The target was a DUF4936 domain-containing protein from Polynucleobacter.

Target sequence: MNLYVYYKFLVDELPGVSSVVQRVQEQLAKEFPGLEFDLLKRPNKDDAGRETWMEIYILSDAVLPQFRLRLDQLALEEGLPHPRLNELFVPIDS

Starting antibody Fv, numbered sequentially along each chain: VH: QVQLVQSGAEVKKPGASVKVSCKASGYTFTKYFINWVRQAPGQGLEWMGEIVPYNGKTYYDEKFQGRVTMTRDTSISTAYMELSRLRSDDTAVYYCARSFYFPDELFAYWGQGTTVTVSS VL: DIQMTQSPSFLSASVGDRVTITCRASQSIDNGLAWYQQKPEKAPKRLIYKASTLQSGVPSRFSGSGSGTEFTLTISSLQPEDFATYYCQQALIISYTFGQGTKLEIK

Predicted complex (target, then binder):
Amino acid sequence: MNLYVYYKFLVDELPGVSSVVQRVQEQLAKEFPGLEFDLLKRPNKDDAGRETWMEIYILSDAVLPQFRLRLDQLALEEGLPHPRLNELFVPIDS
Amino acid sequence: QVQLVQSGAEVKKPGASVKVSCKASGYTFTKYFINWVRQAPGQGLEWMGEIVPYNGKTYYDEKFQGRVTMTRDTSISTAYMELSRLRSDDTAVYYCARSFYFPDELFAYWGQGTTVTVSS
Amino acid sequence: DIQMTQSPSFLSASVGDRVTITCRASQSIDNGLAWYQQKPEKAPKRLIYKASTLQSGVPSRFSGSGSGTEFTLTISSLQPEDFATYYCQQALIISYTFGQGTKLEIK
């Protein structure tokens, strides 16, 4: 199961957010063995100067509900950008 | 059951301030966000801002920046919106609505509205 | 801010008609759009979120479609209780802007 979480924000208004997301991802990796993750962004800002960031999580279907609850909790506690759009994908051969 | 119950109608003079309350029940207040939306008579919905009760962070529409203050008291699960230097065109119904990180939870629950009348 | 423009501003139709309301965003909002129904002296009620997902308890005659900058709300067979004002709202970024509304009157 691949979970993509993306959001748009003005990076200058939330300095250091990349370090915060990395800490959240590292904490989740400790709590959910075998979690693969990444943090990406679009190469260009939008017309209003916002960046688009994408968090990527790859994990089993069995733990996804528990993972989502923990991700939401950590996002709240750390004040991550919102709203957060999300989409679920599976490998083409599944 | 999620409920948002707002304070009663207010009549104010120009130049005064008004503070509207929104009491939440049926969920953990600090896990969700509160937004304020107003509607002038015969007009559309106008987003004013959002407060994150967990840490008190606020987001204001630029139209209201400098006049609006959003606060909360987590001990009584209540959010507040205060609008200062009132003008006659601030006459409106003021709503609170719940939001969260995901669009699934945005504005699914609304308060009943608070009528604020600004007249000399 | 992302501007949301609805059309028409006013619509008159008969019971049983199929009606369509359009919403246009000033920039792409992906599927981050919601539709609301508001009756006089009542708070808005959410009908649709994520452009096309029907809110639980909302009749199936309501449907939403679109993505990017163009979205539609459709009522497939208009009922007397559908007399209301309808609003779209972008839900992709703070500040959550609304369209100006479409007042639907039943003849």

All structures and all gains or losses in binding below were computed, and none was checked by experiment.

## Step 1: heavy 100 and light 27

Heavy Phe100→Tyr was paired with light Gln27→Asn. Phe100, in CDR-H3, lay against target Asp72, while Gln27, in CDR-L1, grazed target Asp46 and Arg50. Relative to the starting design, which served as the first reference, the pair seemed to leave predicted complex formation unaffected and was not kept.

Tyr100 added a hydrogen bond to Asp72, and Asn27 brushed target Asp47. The new bond may only have repaid the cost of removing water from both groups.

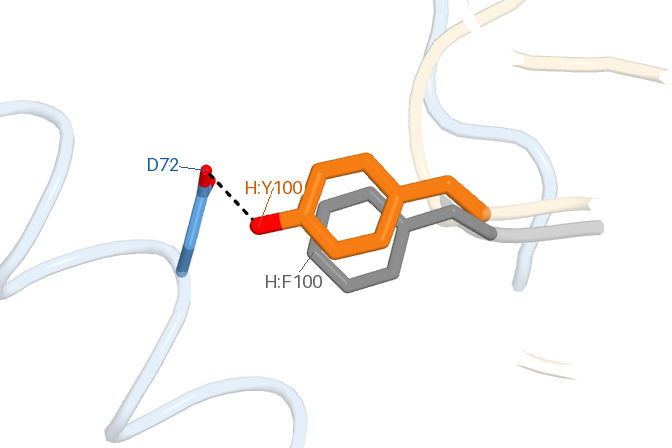
Heavy Phe100→Tyr beside target Asp72, with the old side chain gray, the new one orange and target residues blue. Dashes in these pictures mark polar contacts in a single prediction; the text goes by what most predictions agree on, which may be fewer bonds.

## Step 2: heavy 54 and light 30

Heavy Tyr54→Glu came with light Asp30→Gly. Tyr54, in CDR-H2, rested on the target helix at Leu76 and Glu77, and Asp30, in CDR-L1, touched target Tyr6. For this variant, the interface was predicted to bind far worse, and the reference stood.

No reliable complex emerged. Placing a carboxylate near Glu77 was a plausible cause, but the glycine could also have contributed.

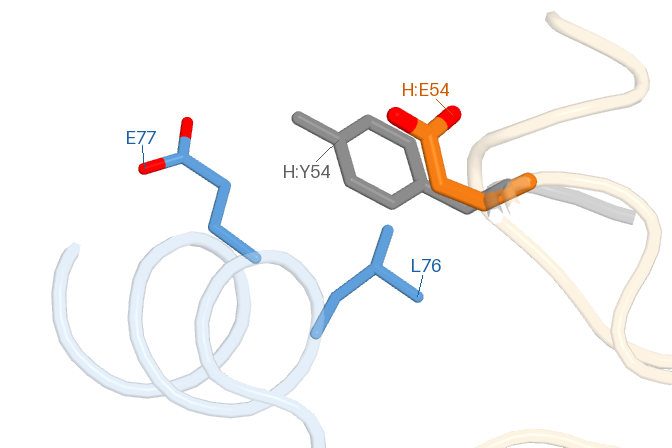
Heavy Tyr54→Glu with target Leu76 and Glu77.

## Step 3: light 30

Light Asp30→Arg reversed the charge next to target Tyr6. The predicted consequence was preserved binding, so Asp30 stayed.

Arg30 still met Tyr6, as light Leu92 now did too, and it formed a salt bridge with target Glu87. It also approached target Arg42, so attraction and repulsion may have cancelled.

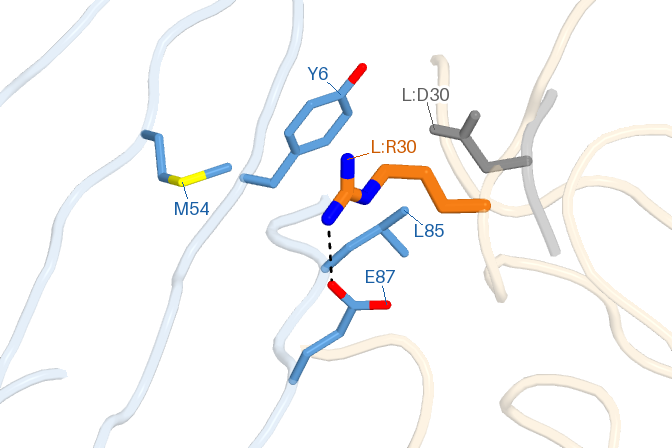
Light Asp30→Arg with target Tyr6, Met54, Leu85 and Glu87.

## Step 4: heavy 54 and 101

Heavy Tyr54→Asn was combined with heavy Tyr101→Val. Tyr54 touched target Leu76 and Glu77. Tyr101, in CDR-H3, sat among target Ala75, Leu76, His82 and Arg84, hydrogen bonding to the backbones of Ala75 and Leu80 and pairing its own backbone with that of Arg84. The computed binding outlook was strongly negative, and both mutations were dropped.

The variant could not be placed with confidence. Losing both rings probably removed much of the packing around Leu76, though their shares could not be separated.

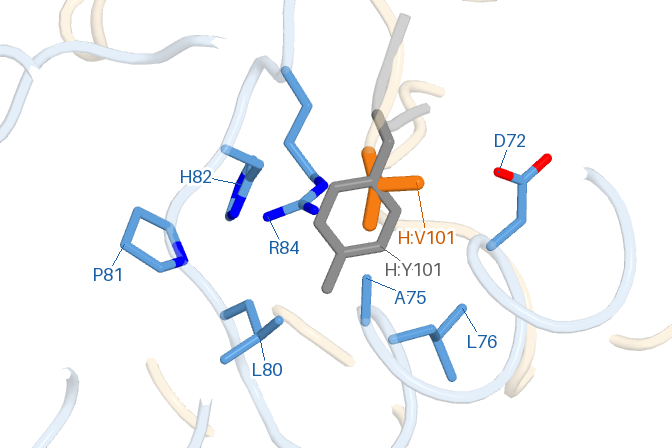
Heavy Tyr101→Val among target Ala75, Leu76, Leu80, His82 and Arg84.

## Step 5: heavy 101 and light 93

The mutations were heavy Tyr101→Ile, at the residue bonded to target Ala75 and Leu80, and light Ile93→Tyr, where CDR-L3 leaned on target Lys8 and Arg50. The modelled hold on the target was neither tighter nor looser, leaving the reference unchanged.

Ile101 touched target Asp72, His82 and Arg84 and kept the backbone pairing, but the hydroxyl's bonds disappeared, along with some packing by heavy Tyr54, Phe100 and Phe102. Tyr93 retained both neighbors and hydrogen bonded to Arg50, possibly offsetting those losses.

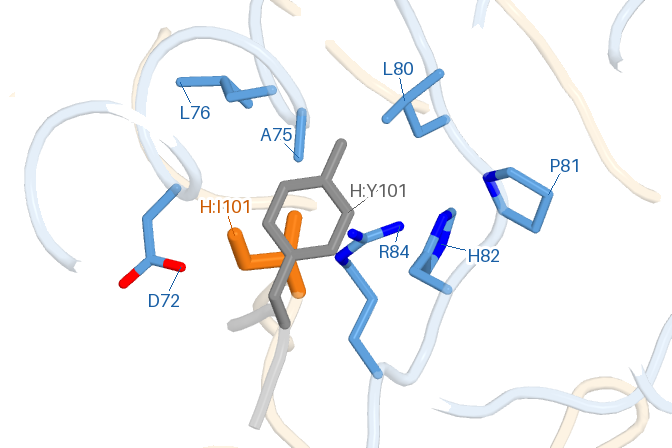
Heavy Tyr101→Ile among target Asp72, Ala75, Leu80, His82 and Arg84.

## Step 6: heavy 104 and light 91

Heavy Asp104→Glu in CDR-H3 accompanied light Ala91→Leu in CDR-L3. Asp104 had no consistent partner on the target, and Ala91 only skimmed target Pro83. Relative to the reference, the pair was predicted to favor complex formation, and both were carried forward.

Glu104, longer by one methylene, reached a salt bridge with Arg68 on the target helix. Leu91 made only glancing contact with target Pro83 and Leu85. The salt bridge offered the more visible explanation, but neither mutation was tested alone.

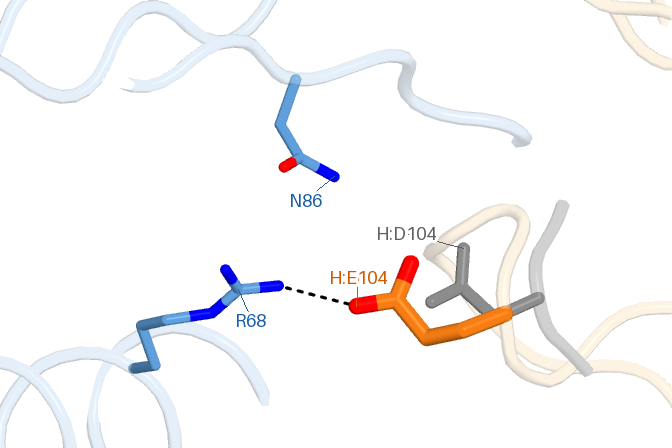
Heavy Asp104→Glu with target Arg68 and Asn86.

## Step 7: light 93

Light Ile93→Gly removed the side chain lying against target Lys8 and Arg50. For this variant, the interface was expected to bind far worse, and Ile93 was retained.

There was no trustworthy pose to inspect. Glycine presumably gave up the packing and may also have loosened CDR-L3, whose neighboring residues contacted the target too.

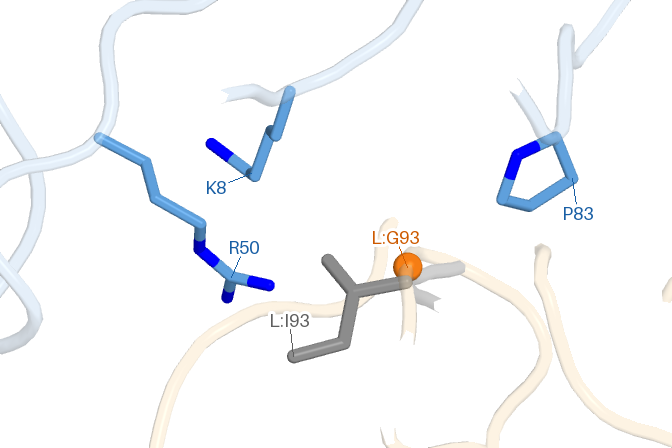
Light Ile93→Gly with target Lys8, Arg50 and Pro83.

## Step 8: light 96

Light Tyr96→Gln replaced the CDR-L3 ring resting on target Pro83. The computed consequence was weakened binding, and the mutation was set aside.

Gln96 hardly reached Pro83, and heavy Phe102 lost contact with target Arg84. Aromatic faces stack well on proline, and a flexible amide was probably a poor substitute.

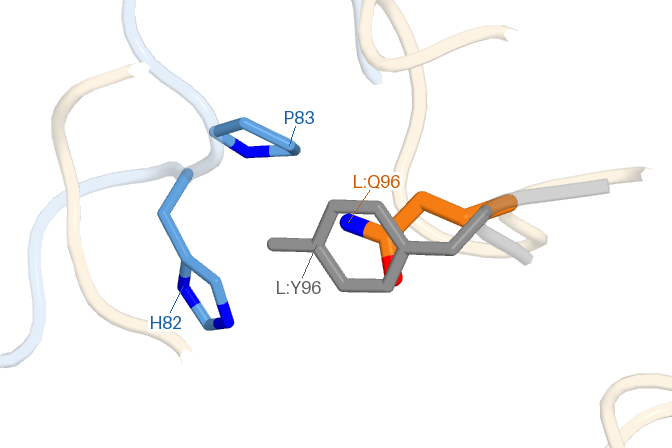
Light Tyr96→Gln with target His82 and Pro83.

## Step 9: light 96 again

Light Tyr96→Trp put a larger aromatic in place of the ring on target Pro83. The predicted binding outlook was sharply negative, so tyrosine stayed.

No dependable binding mode was found. The indole may have been too bulky for this spot, which typically lies close to where the heavy and light domains meet.

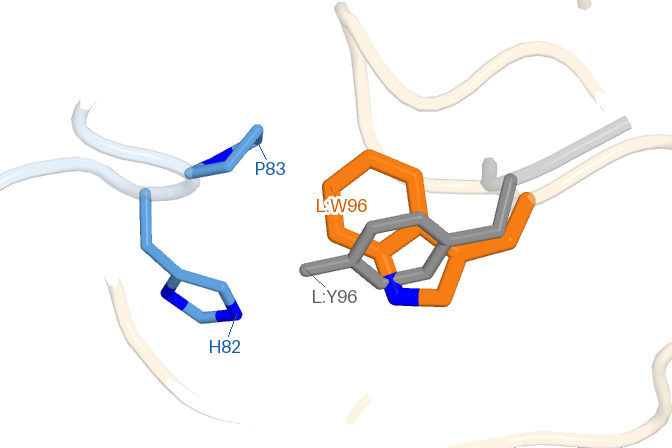
Light Tyr96→Trp with target His82 and Pro83.

## Step 10: heavy 54

The mutation was heavy Tyr54→Asn alone, removing the ring that spanned target Leu76 and Glu77. The binder's predicted hold became looser, and the reference stood.

Asn54 still touched Leu76 but no longer Glu77. A salt bridge appeared between light Asp1 and target Arg50, apparently without making up for the reduced coverage of the helix.

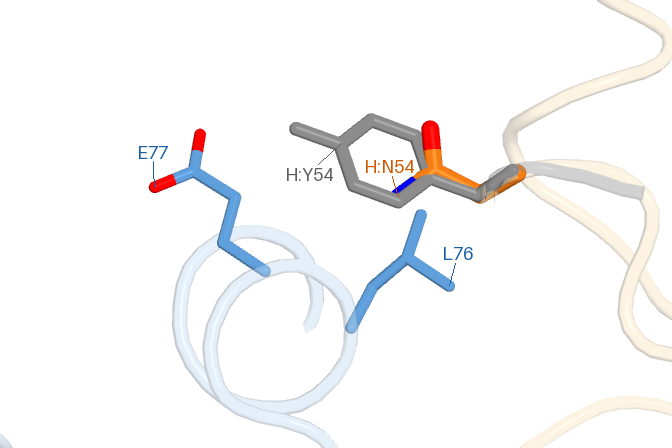
Heavy Tyr54→Asn with target Leu76 and Glu77.

## Step 11: light 93

Light Ile93→Leu moved the branch point of the side chain touching target Lys8 and Arg50. Relative to the reference, it seemed to favor complex formation in the model, and it joined the reference.

Leu93 kept only the Arg50 contact. Elsewhere, heavy Tyr101 gained packing against target Pro81, and light Lys50 in CDR-L2 hydrogen bonded to target Asn86. The benefit may therefore have come from a subtle change in how the Fv sat.

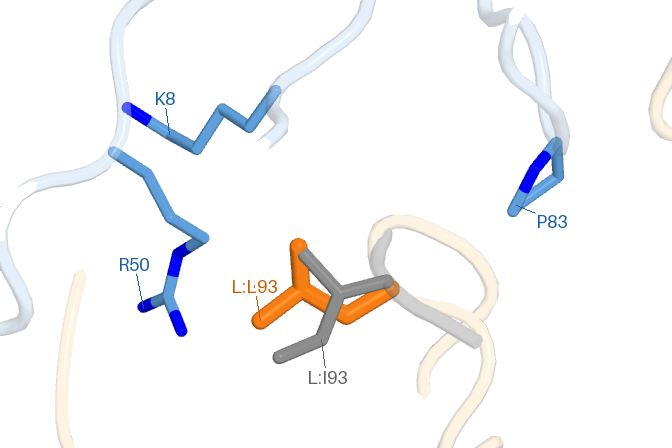
Light Ile93→Leu with target Lys8, Arg50 and Pro83.

## Step 12: heavy 33

Heavy Phe33→Tyr added a hydroxyl to the CDR-H1 ring that lay against target Leu76 and His82. For this variant, the interface was predicted to bind far worse, and Phe33 was kept.

Without a credible pose, the reason remained uncertain. The ring tip may have had neither room nor a hydrogen bond partner for the hydroxyl.

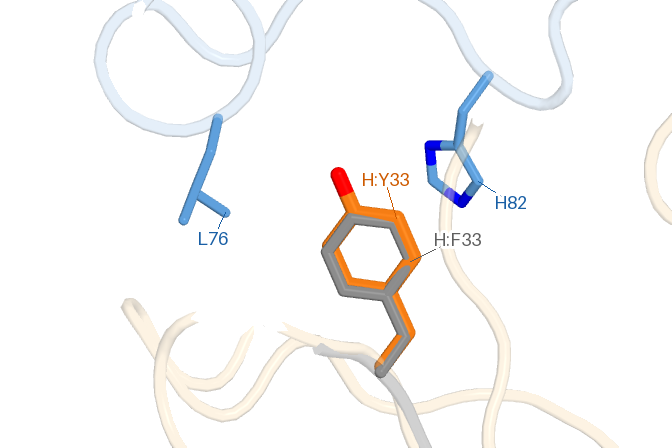
Heavy Phe33→Tyr, overlaid on the reference pose, with target Leu76 and His82.

## Step 13: heavy 102

Heavy Phe102→Ser removed a CDR-H3 ring that by now touched target Val5, Arg68, Asp72, Arg84 and Asn86. The predicted consequence was strengthened binding, and this variant became the reference.

Ser102 hydrogen bonded to Asp72, and heavy Tyr101 gained packing against target Leu80, although light Lys50 came near the like charge of Arg68. The phenyl ring's neighbors had been mostly charged or polar, so a small hydroxyl probably suited them better.

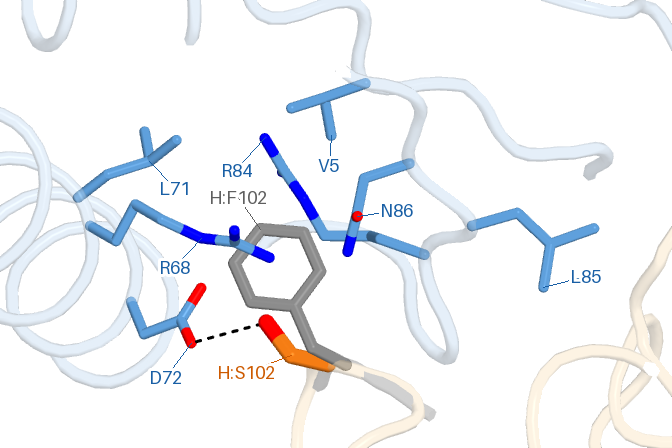
Heavy Phe102→Ser among target Val5, Arg68, Asp72, Arg84 and Asn86.

## Step 14: heavy 33

Heavy Phe33→Met exchanged the ring against target Leu76 and His82 for a flexible hydrophobic chain. The computed binding outlook was negative, and the mutation was dropped.

Met33 kept both contacts, while heavy Val52 reached Leu76 and heavy Phe100 reached target Gln73. Heavy Tyr101 gained a hydrogen bond to His82 but lost its bond to the target's Ala75 backbone and its contact with Pro81. Phenylalanine may thus have helped to seat Tyr101.

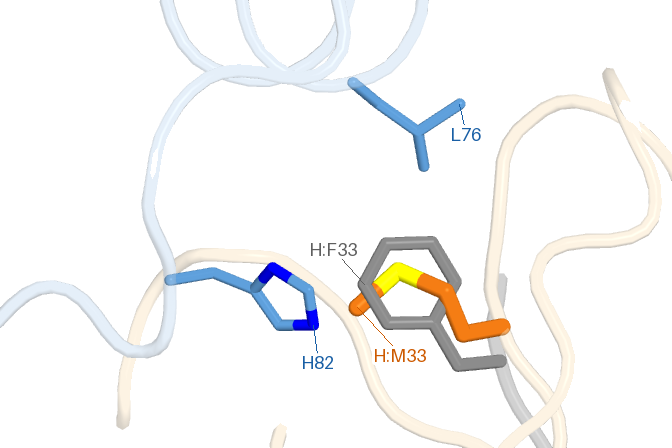
Heavy Phe33→Met with target Leu76 and His82.

## Step 15: light 30 and 93

The mutations were light Asp30→Val, beside target Tyr6, and light Leu93→Trp, beside target Arg50. The modelled hold on the target was looser, and neither was kept.

Val30 still touched Tyr6, and Trp93 covered target Lys8 as well as Arg50. These contacts did not explain the decline or show which mutation caused it.

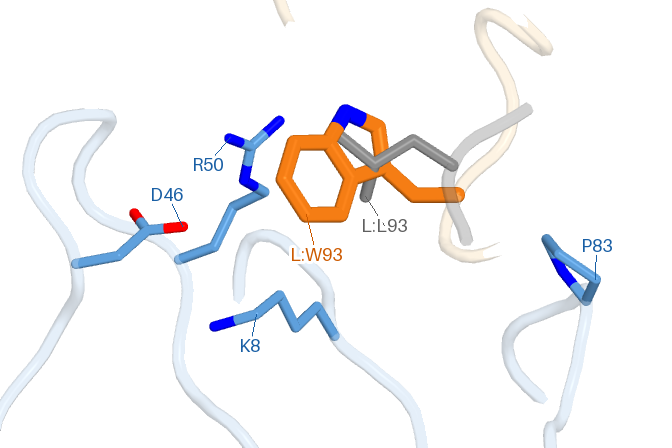
Light Leu93→Trp with target Lys8, Asp46, Arg50 and Pro83.

## Step 16: heavy 54 and 101

Heavy Tyr54→Asn returned with heavy Tyr101→Trp. Tyr54 covered target Leu76 and Glu77, while Tyr101 lay between that helix and the target loop from Leu80 to Arg84. Relative to the reference, the pair was predicted to strongly disfavor complex formation and was discarded.

No convincing complex was obtained. Asn54 alone had been less damaging on an earlier reference, suggesting that tryptophan added a cost, perhaps through its bulk and missing hydroxyl.

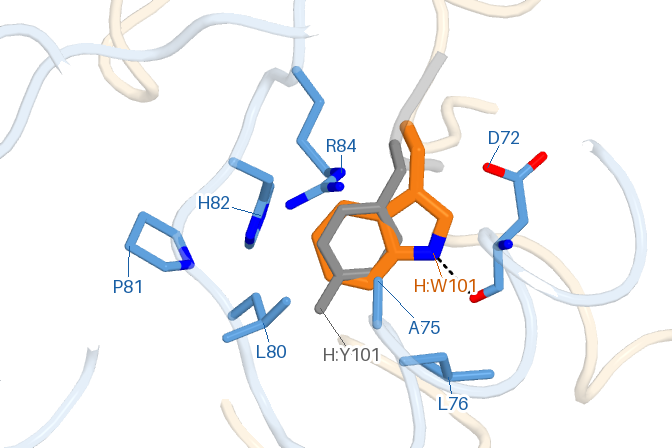
Heavy Tyr101→Trp among target Ala75, Leu76, Leu80, Pro81, His82 and Arg84.

## Step 17: heavy 101

Heavy Tyr101→Glu replaced the ring surrounded by target Asp72, Ala75, Leu76, Leu80, Pro81, His82 and Arg84. For this variant, the interface was computed to bind far worse, so Tyr101 remained.

Glu101 kept the backbone pairing with Arg84 and bonded to the Leu76 backbone, and heavy Glu104 gained a bond to target Asn86. However, the tyrosine's hydroxyl bonds vanished, as did packing against Leu76 and Leu80 through His82. Since isoleucine had been tolerated in step 5, burying a negative charge near Asp72 was probably part of the penalty.

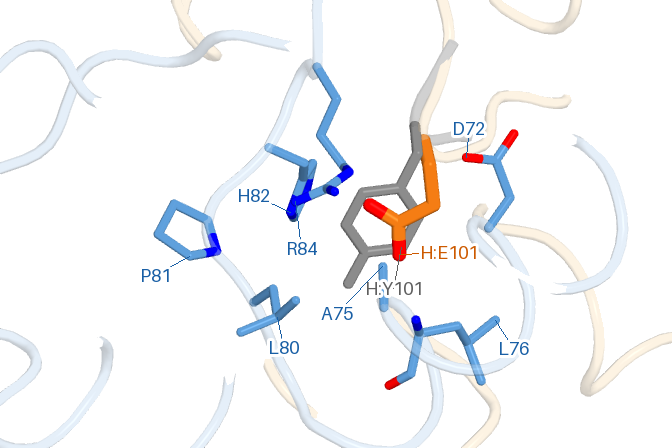
Heavy Tyr101→Glu among target Asp72, Ala75, Leu76, His82 and Arg84.

## Step 18: heavy 100 and light 91

Heavy Phe100→Leu was paired with light Leu91→Ser. Phe100 rested on target Asp72 and Leu76, and Leu91 grazed target Pro83 and Leu85. The expected consequence was weakened binding, and the reference stood.

Leu100 kept Asp72 but lost Leu76, while Ser91 made the same faint contacts as before. Reduced helix coverage was a plausible reason, though an effect of the serine could not be excluded.

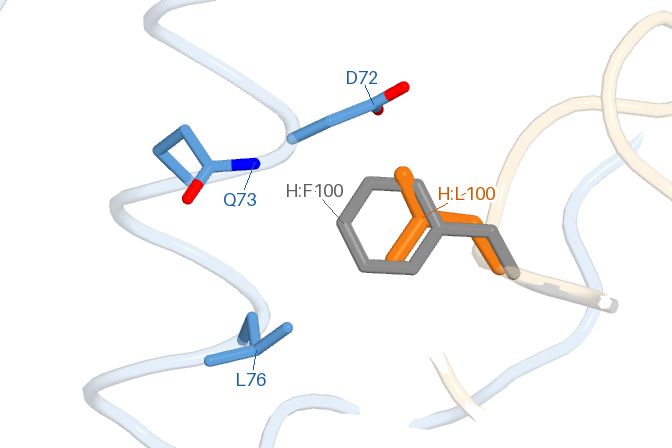
Heavy Phe100→Leu with target Asp72, Gln73 and Leu76.

## What the predictions favored

The best design was that of step 13, carrying heavy Phe102→Ser and Asp104→Glu with light Ala91→Leu and Ile93→Leu. It was predicted to bind far better than the start, with a confidently modelled interface.

Final sequence: VH: QVQLVQSGAEVKKPGASVKVSCKASGYTFTKYFINWVRQAPGQGLEWMGEIVPYNGKTYYDEKFQGRVTMTRDTSISTAYMELSRLRSDDTAVYYCARSFYSPEELFAYWGQGTTVTVSS VL: DIQMTQSPSFLSASVGDRVTITCRASQSIDNGLAWYQQKPEKAPKRLIYKASTLQSGVPSRFSGSGSGTEFTLTISSLQPEDFATYYCQQLLLISYTFGQGTKLEIK

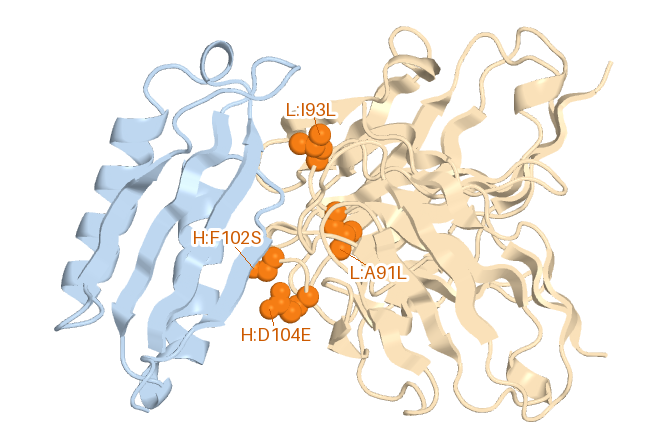
The final complex, with the target pale blue, the binder pale orange and side chains that differ from the start as orange spheres.

The predictions favored an aromatic cluster around target Leu76 and His82. Heavy Tyr101 was central, packing between helix and loop and bonding to the backbone of both. Around it, the preferred residues were phenylalanine at heavy 33, tyrosine at heavy 54 and probably an aromatic at heavy 100. On the light chain, they were tyrosine at 96 against target Pro83 and leucine at 93 against target Arg50.

The charged part of the target helix favored polar partners: a small hydrogen bond donor at heavy 102 for Asp72, and an acid at heavy 104 long enough to reach Arg68, the latter introduced together with light Leu91. Light 30 accepted either aspartate or arginine.

The mutations to avoid, by these predictions, were an acid at heavy 101, a short polar residue at heavy 54, glycine at light 93, and either larger rings or flexible chains at heavy 33 and light 96.